Researcher: The target is a DUF952 domain-containing protein from Actinomycetota, and the binder is a 63-residue minibinder.

Target sequence: MGVVTIHHLALRADWDGALQAGEYRVSTLGRTLDEVGFIHCSRDMAQLRGVHAAFYTAVAEPLLVLDIAPAGLDVRVEDGFPHLYGPLPLSAVTAVRPFTP

Starting binder: MRRSIPELLRELRRAVEAGDDAASRAAFPRVNEEIGARGSPNPKEFERELHRILALFLALPAQ

Predicted starting complex, target first:
Amino acid sequence: MGVVTIHHLALRADWDGALQAGEYRVSTLGRTLDEVGFIHCSRDMAQLRGVHAAFYTAVAEPLLVLDIAPAGLDVRVEDGFPHLYGPLPLSAVTAVRPFTP
Amino acid sequence: MRRSIPELLRELRRAVEAGDDAASRAAFPRVNEEIGARGSPNPKEFERELHRILALFLALPAQ
Repeated sequence: MGVVTIHHLALRADWDGALQAGEYRVSTLGRTLDEVGFIHCSRDMAQLRGVHAAFYTAVAEPLLVLDIAPAGLDVRVEDGFPHLYGPLPLSAVTAVRPFTP
Repeated sequence: MRRSIPELLRELRRAVEAGDDAASRAAFPRVNEEIGARGSPNPKEFERELHRILALFLALPAQ
């Protein structure tokens, strides 16, 4: 079980909210963990760019890439995507970078 | 006439399976908007189907 960084495309406002709350609980396009059951992640940056192209091209808000160390998290690969079944602790986020298309 | 989420998912899947890139790119935002609307009856099932269709879309050759 290798520790390979996975990624999540986050709205800046949702990340800012997570800094206040102490954990991140948001999935695709602001839909929450409670609503959809998992946090949708990408196995690499190519997959993340595909997610952006499919879902986020009309989004005007700033976007961030969260780099995530998945060790110890309930990450399940479904349809080729890593899905995190549970909240994302801030300690698992190893980098926060602006997303550039 | 408001189209149901299952109808929008079917339209999206058909466009993706047909390799119709323009129709696929037009359909994704419609589905995303409706799943995000409050009161969606089965958001977990709709989200899973949407991500299955996304996996198909990303597997297609570039046009």

What does the site look like?

Modeller: It includes a largely nonpolar patch, with the target's Ala54, Phe55 and Phe81, alongside loops carrying Arg31, His40 and Asp79. All structures and changes in binding here come from computation, not experiment.

Researcher: The first step changes binder arginine 52 to glutamate, in helix 3. The arginine rests against target Asp79. What happens?

Modeller: Predicted binding is weaker. No reliable bound structure emerges, but a negative charge beside that aspartate would probably be repelled.

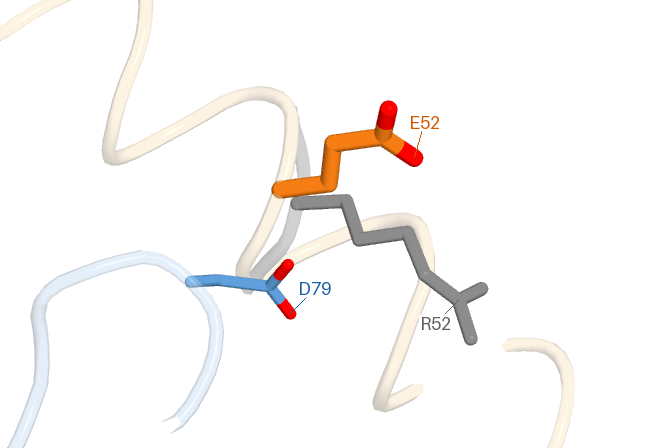
Arginine 52 to glutamate near target Asp79, with the old side chain gray, the new one orange and the target blue. These views use one predicted model apiece and draw its polar contacts as dashes; some don't hold up in repeat predictions, and the text doesn't count them.

Researcher: What about glutamate 47 to arginine? This helix 3 glutamate forms a salt bridge with target Arg31 and touches Val36 and Phe38.

Modeller: That is predicted to be very harmful. The binder's placement becomes uncertain, plausibly because two positive side chains would now face each other.

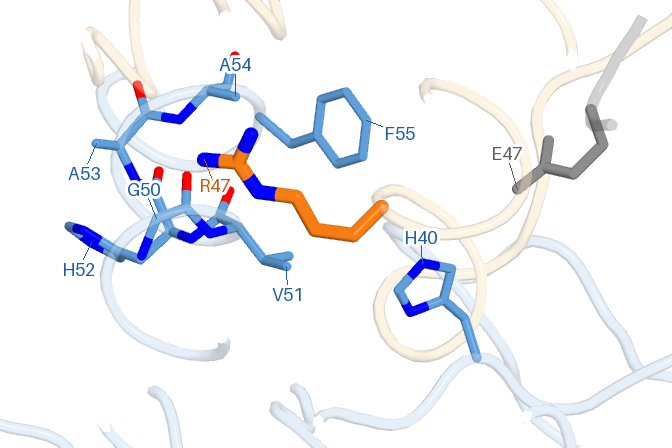
Glutamate 47 to arginine, overlaid on the earlier pose, with target His40, Val51 and Phe55.

Researcher: Next is histidine 51 to glycine. From helix 3, the histidine hydrogen-bonds to target His40 and sits among Thr28, Phe38 and Phe55.

Modeller: Computed binding goes down sharply, with no dependable pose. Glycine likely leaves a hole in the interface, and its flexibility may loosen the helix.

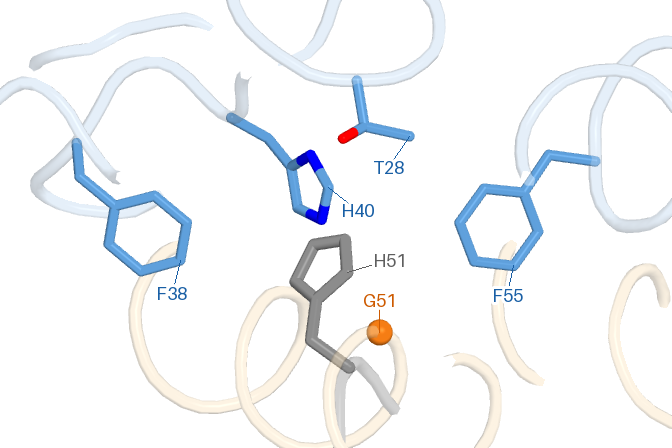
Histidine 51 to glycine, overlaid on the earlier pose, with target Thr28, Phe38, His40 and Phe55.

Researcher: And arginine 48 to methionine with alanine 55 to valine, on the same helix? The arginine hydrogen-bonds to target Tyr85, while the alanine meets Asp79 and Phe81.

Modeller: The predicted effect is strongly negative, and the new contacts are unclear. Methionine gives up the polar interaction and branched valine may crowd its neighbors, so either could be responsible.

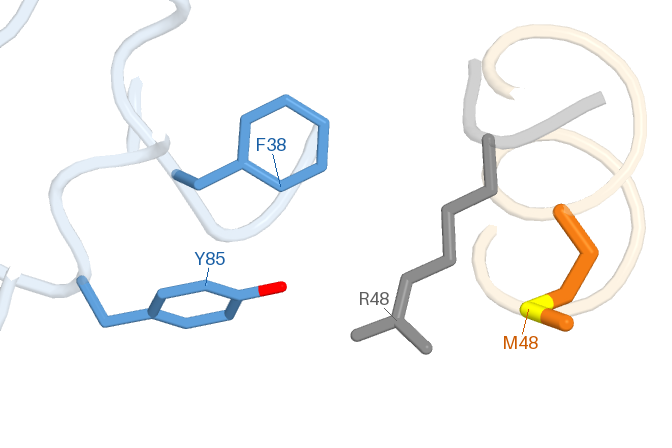
Arginine 48 to methionine, overlaid on the earlier pose, with target Phe38 and Tyr85.

Researcher: Further along helix 3, take leucine 54 to arginine and leucine 58 to lysine. Both leucines touch target Phe81, the first also reaching Phe55 and the second Gly50.

Modeller: Together they are predicted to be highly deleterious. No convincing complex appears, probably because burying charges against a nonpolar patch is costly.

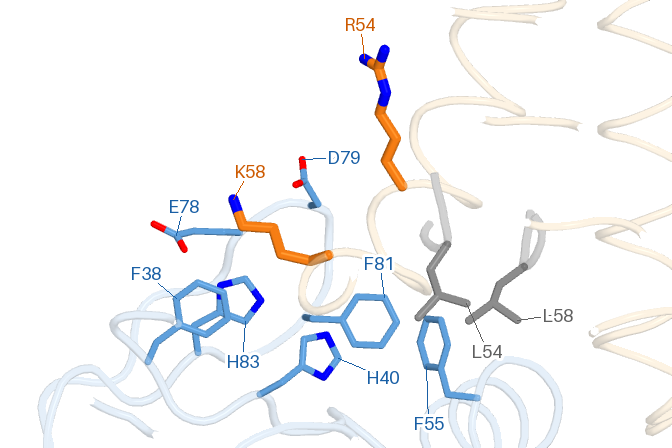
Leucine 54 to arginine and leucine 58 to lysine, with target Phe55, Asp79 and Phe81.

Researcher: In helix 2, how does asparagine 32 to serine fare? The asparagine lies against target Leu29 and hydrogen-bonds with Arg31.

Modeller: Predicted binding is much weaker, and the pose is in doubt. Serine may be too short to reach the same partners. The starting design remains the current lead.

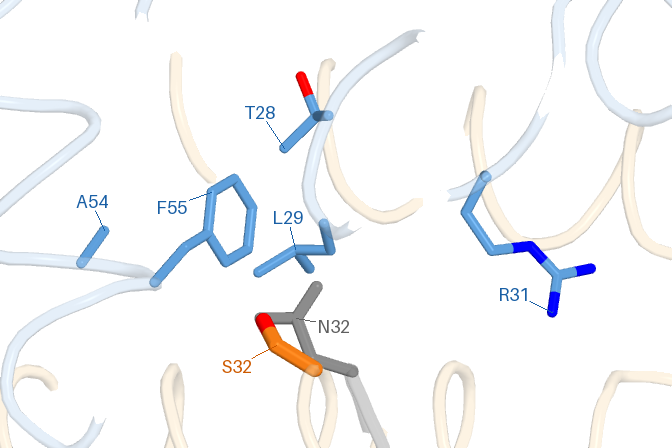
Asparagine 32 to serine, with target Thr28, Leu29 and Arg31.

Researcher: This step pairs glutamate 47 to aspartate with leucine 54 to methionine. The glutamate bridges to target Arg31, and the leucine contacts Phe55 and Phe81.

Modeller: The pair is predicted to be neutral and is not kept. Binder Asp47 preserves the salt bridge, while Met54 lies against target His40 and Phe55. Conserving charge and nonpolar character probably explains the tolerance.

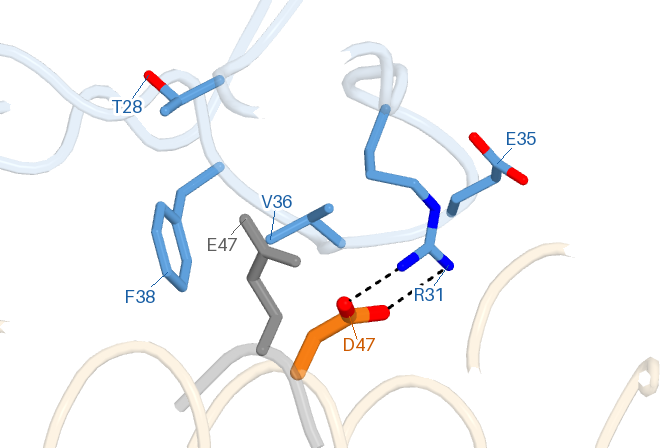
Glutamate 47 to aspartate, with target Arg31, Val36 and Phe38.

Researcher: What of arginine 25 to glutamine with leucine 58 to isoleucine? The arginine, in helix 2, only grazes target Ala53, and the leucine meets Gly50 and Phe81.

Modeller: Computed binding goes up greatly, making this the current lead. Binder Gln25 hydrogen-bonds to the backbone of target Ala53, and Ile58 adds target Gln47 to the leucine's partners. Binder Leu54 and Phe57 also gain contact with target Val51 and Ala53, respectively. A closer fit along that target helix seems likely, though neither substitution can take sole credit.

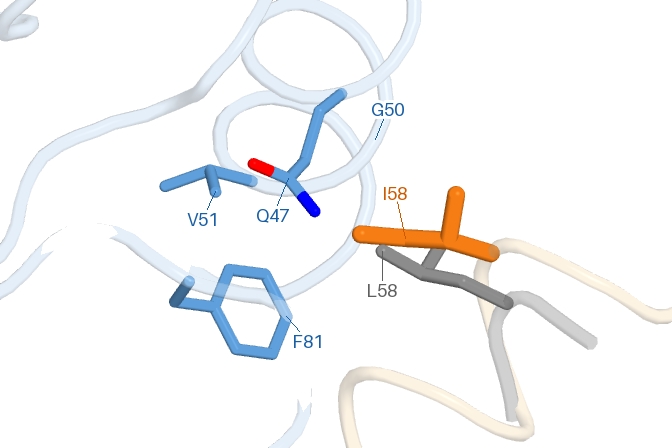
Leucine 58 to isoleucine, with target Gln47, Gly50, Val51 and Phe81.

Researcher: From there, consider glutamate 47 to leucine with phenylalanine 57 to tryptophan. The glutamate pairs with target Arg31, and the phenylalanine, in helix 3, covers Ala53 and Ala54.

Modeller: The predicted effect is negative. Leucine touches target Arg31 and Val36 without a salt bridge, tryptophan still covers both alanines, and binder His51 loses its hydrogen bond to target His40. The larger ring may shift the helix, but the two effects cannot be separated here.

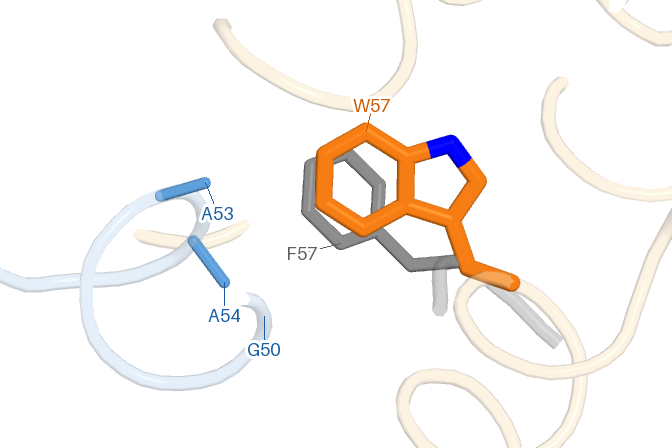
Phenylalanine 57 to tryptophan, with target Gly50, Ala53 and Ala54.

Researcher: Now take glutamine 25 to arginine with glycine 36 to valine, both in helix 2. The glutamine bonds to the backbone of target Ala53, and the glycine just brushes Arg31.

Modeller: This is predicted to be very harmful. Arginine touches target Ala53 without that bond, valine leans on Arg31, and binder His51 loses its bond to target His40. Lost hydrogen bonds or added bulk at position 36 could account for it.

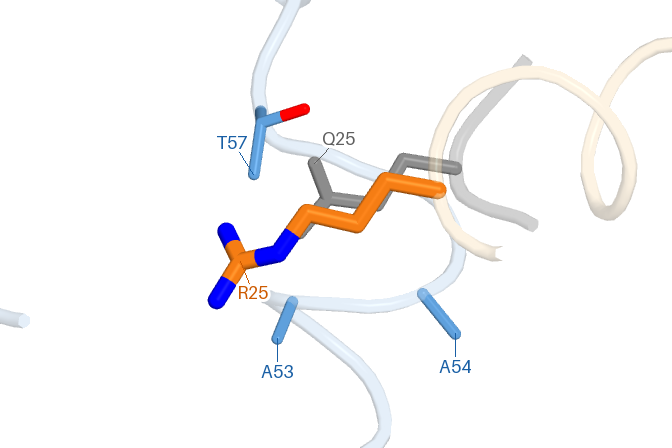
Glutamine 25 to arginine, with target Ala53, Ala54 and Thr57.

Researcher: And histidine 51 to leucine? In the current lead, the histidine hydrogen-bonds to target His40 and contacts Phe38, Phe81 and His83.

Modeller: Predicted binding is far weaker. Leucine touches only target His40, and binder Gln25 loses its hydrogen bond. This pocket seems to suit a flat, polar ring.

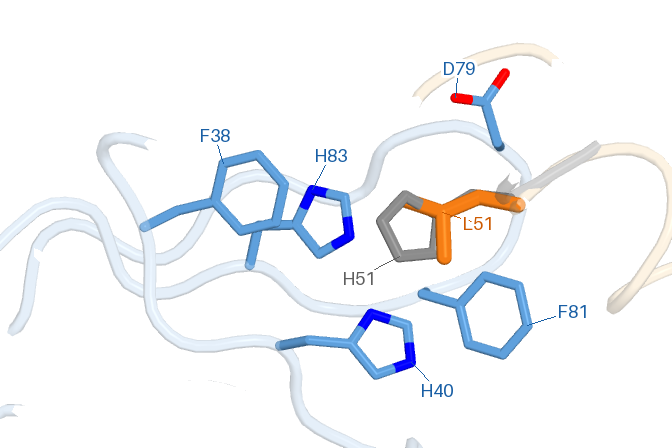
Histidine 51 to leucine, with target Phe38, His40, Phe81 and His83.

Researcher: Next come proline 29 to serine and leucine 54 to phenylalanine. The helix 2 proline skims target Leu29, Ala54 and Phe55, while the leucine nestles among Val51, Phe55 and Phe81.

Modeller: Computed binding goes down steeply, leaving no trustworthy pose. The ring may be too bulky, or replacing proline may reshape helix 2.

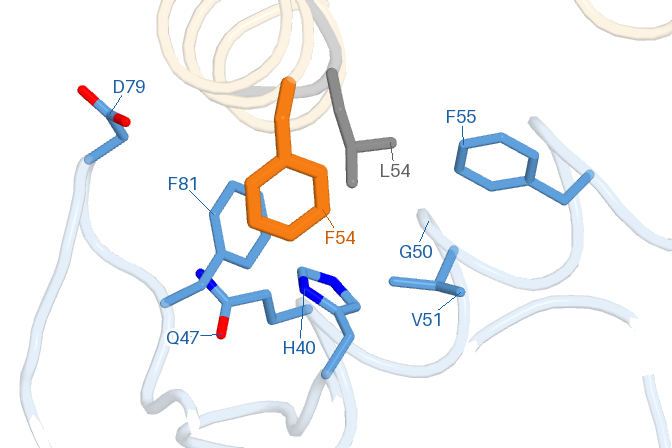
Leucine 54 to phenylalanine, overlaid on the earlier pose, with target Val51, Phe55 and Phe81.

Researcher: What does phenylalanine 28 to asparagine do? That helix 2 ring lies on target Ala54 and Phe55.

Modeller: It is predicted to be strongly deleterious. The binder cannot be placed reliably, and a small amide presumably covers this nonpolar surface poorly.

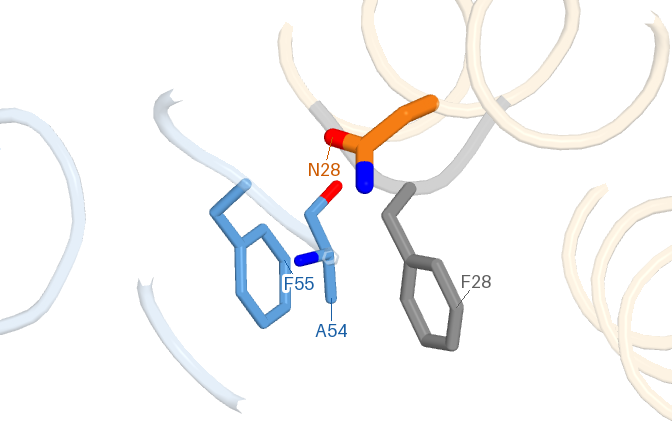
Phenylalanine 28 to asparagine, overlaid on the earlier pose, with target Ala54 and Phe55.

Researcher: And phenylalanine 28 to histidine, against those same target residues?

Modeller: Again the predicted effect is strongly negative and the pose uncertain. A ring alone appears insufficient, so phenylalanine's size and hydrophobicity probably matter.

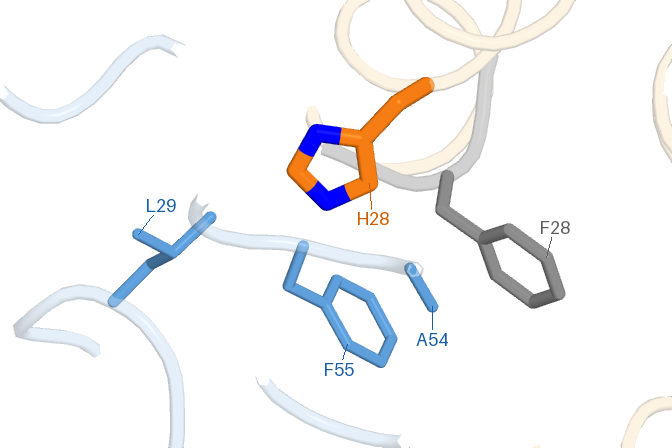
Phenylalanine 28 to histidine, overlaid on the earlier pose, with target Leu29, Ala54 and Phe55.

Researcher: How about proline 61 to arginine, near the end of helix 3? The proline has no lasting contact with the target.

Modeller: That is predicted to be helpful and joins the current lead. Arginine only grazes target Ala53, so the contacts do not explain the gain. Removing proline might steady the helix end.

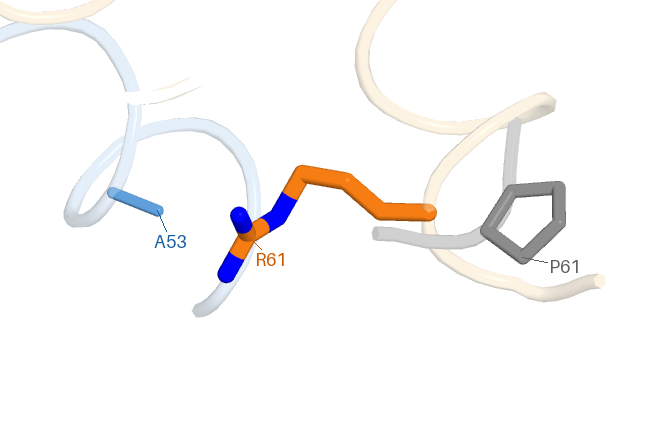
Proline 61 to arginine, with target Ala53.

Researcher: This step is phenylalanine 57 to tryptophan alone, where the ring covers target Ala53 and Ala54.

Modeller: Predicted binding is much weaker. Tryptophan keeps both contacts, but binder His51 loses touch with target His83, and binder Asn32 changes hydrogen-bond partners. The extra bulk may disturb how the whole binder sits.

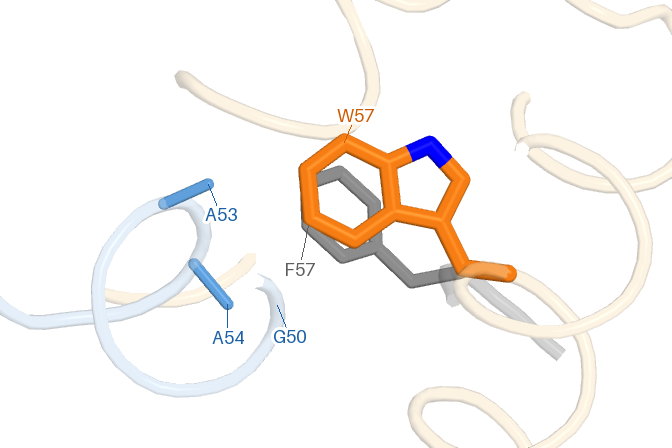
Phenylalanine 57 to tryptophan, with target Gly50, Ala53 and Ala54.

Researcher: What about glutamate 47 to phenylalanine? The glutamate still has its salt bridge to target Arg31 and touches Val36.

Modeller: The predicted effect is positive, and this becomes the current lead. The ring lies against target Arg31, Glu35 and Val36. Nearby, binder Lys44 gains a hydrogen bond to the backbone of target Asp34 and contacts with Val36 and Gly37. Broader packing, perhaps with a cation-pi attraction to the arginine, seems to outweigh the lost salt bridge.

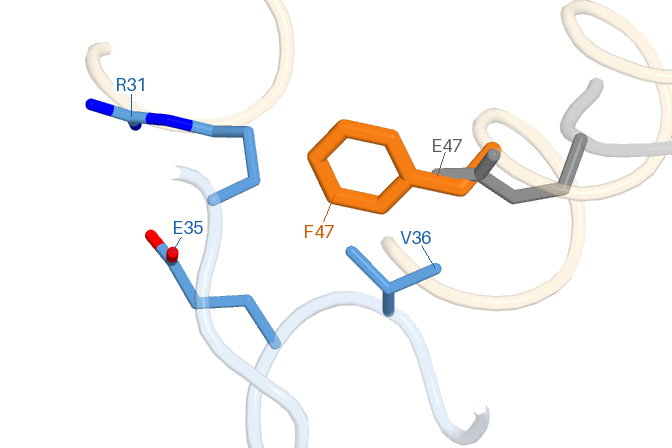
Glutamate 47 to phenylalanine, with target Arg31, Glu35 and Val36.

Researcher: Then phenylalanine 47 to aspartate, replacing the ring that meets target Arg31, Glu35 and Val36?

Modeller: Computed binding goes down. Aspartate restores the salt bridge but gives up the ring's packing, and binder Lys44 loses its bond to target Asp34. Charge pairing looks workable here, though less valuable than an aromatic face.

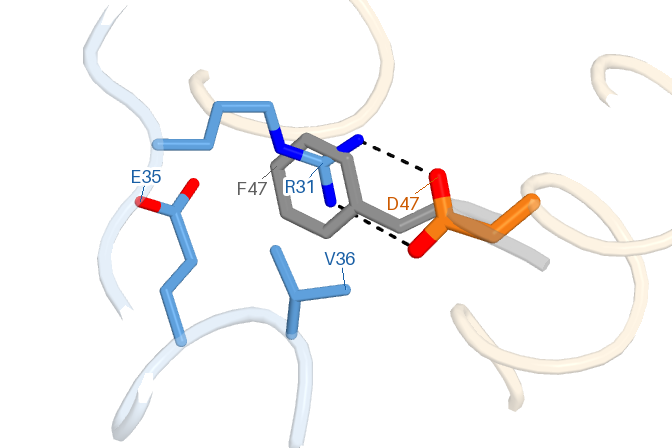
Phenylalanine 47 to aspartate, with target Arg31, Glu35 and Val36.

Researcher: And phenylalanine 47 to tyrosine, starting from those same ring contacts?

Modeller: It is predicted to be harmless but brings no gain, so phenylalanine stays. Tyrosine meets the same target residues, suggesting that its hydroxyl adds little.

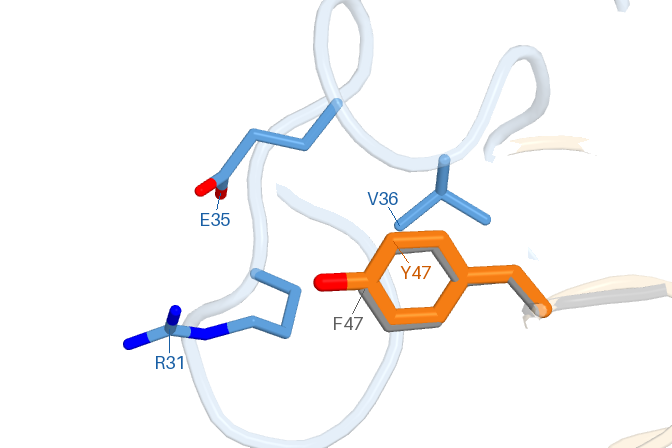
Phenylalanine 47 to tyrosine, with target Arg31, Glu35 and Val36.

Researcher: Which design comes out best overall?

Modeller: The one carrying arginine 25 to glutamine, glutamate 47 to phenylalanine, leucine 58 to isoleucine and proline 61 to arginine. Its predicted binding is far stronger than the starting design's.

Final binder: MRRSIPELLRELRRAVEAGDDAASQAAFPRVNEEIGARGSPNPKEFFRELHRILALFIALRAQ

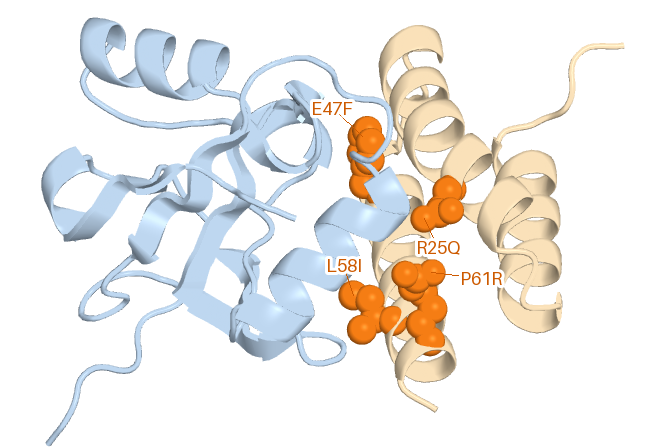
The whole final complex, with the target pale blue, the binder pale orange and the substituted side chains as orange spheres.

Researcher: So what does this target want from a binder?

Modeller: The predictions favor a closely fitted nonpolar core, with binder Phe28, Leu54, Phe57 and Ile58 covering the target's surface around Ala54, Phe55 and Phe81. They also favor histidine at 51 beside target His40, and phenylalanine or tyrosine at 47 against target Arg31, with an acid as second choice.

Around that core, the preferred design has Gln25 and Asn32 hydrogen-bonding to the target's backbone, Arg48 and Arg52 facing its acidic Glu78 and Asp79 region, and arginine in place of proline at 61. The predictions argue against arginine at 47, glutamate at 52, polar residues at 28, serine at 32, glycine or leucine at 51, tryptophan at 57, and positive charges at 54 and 58 together.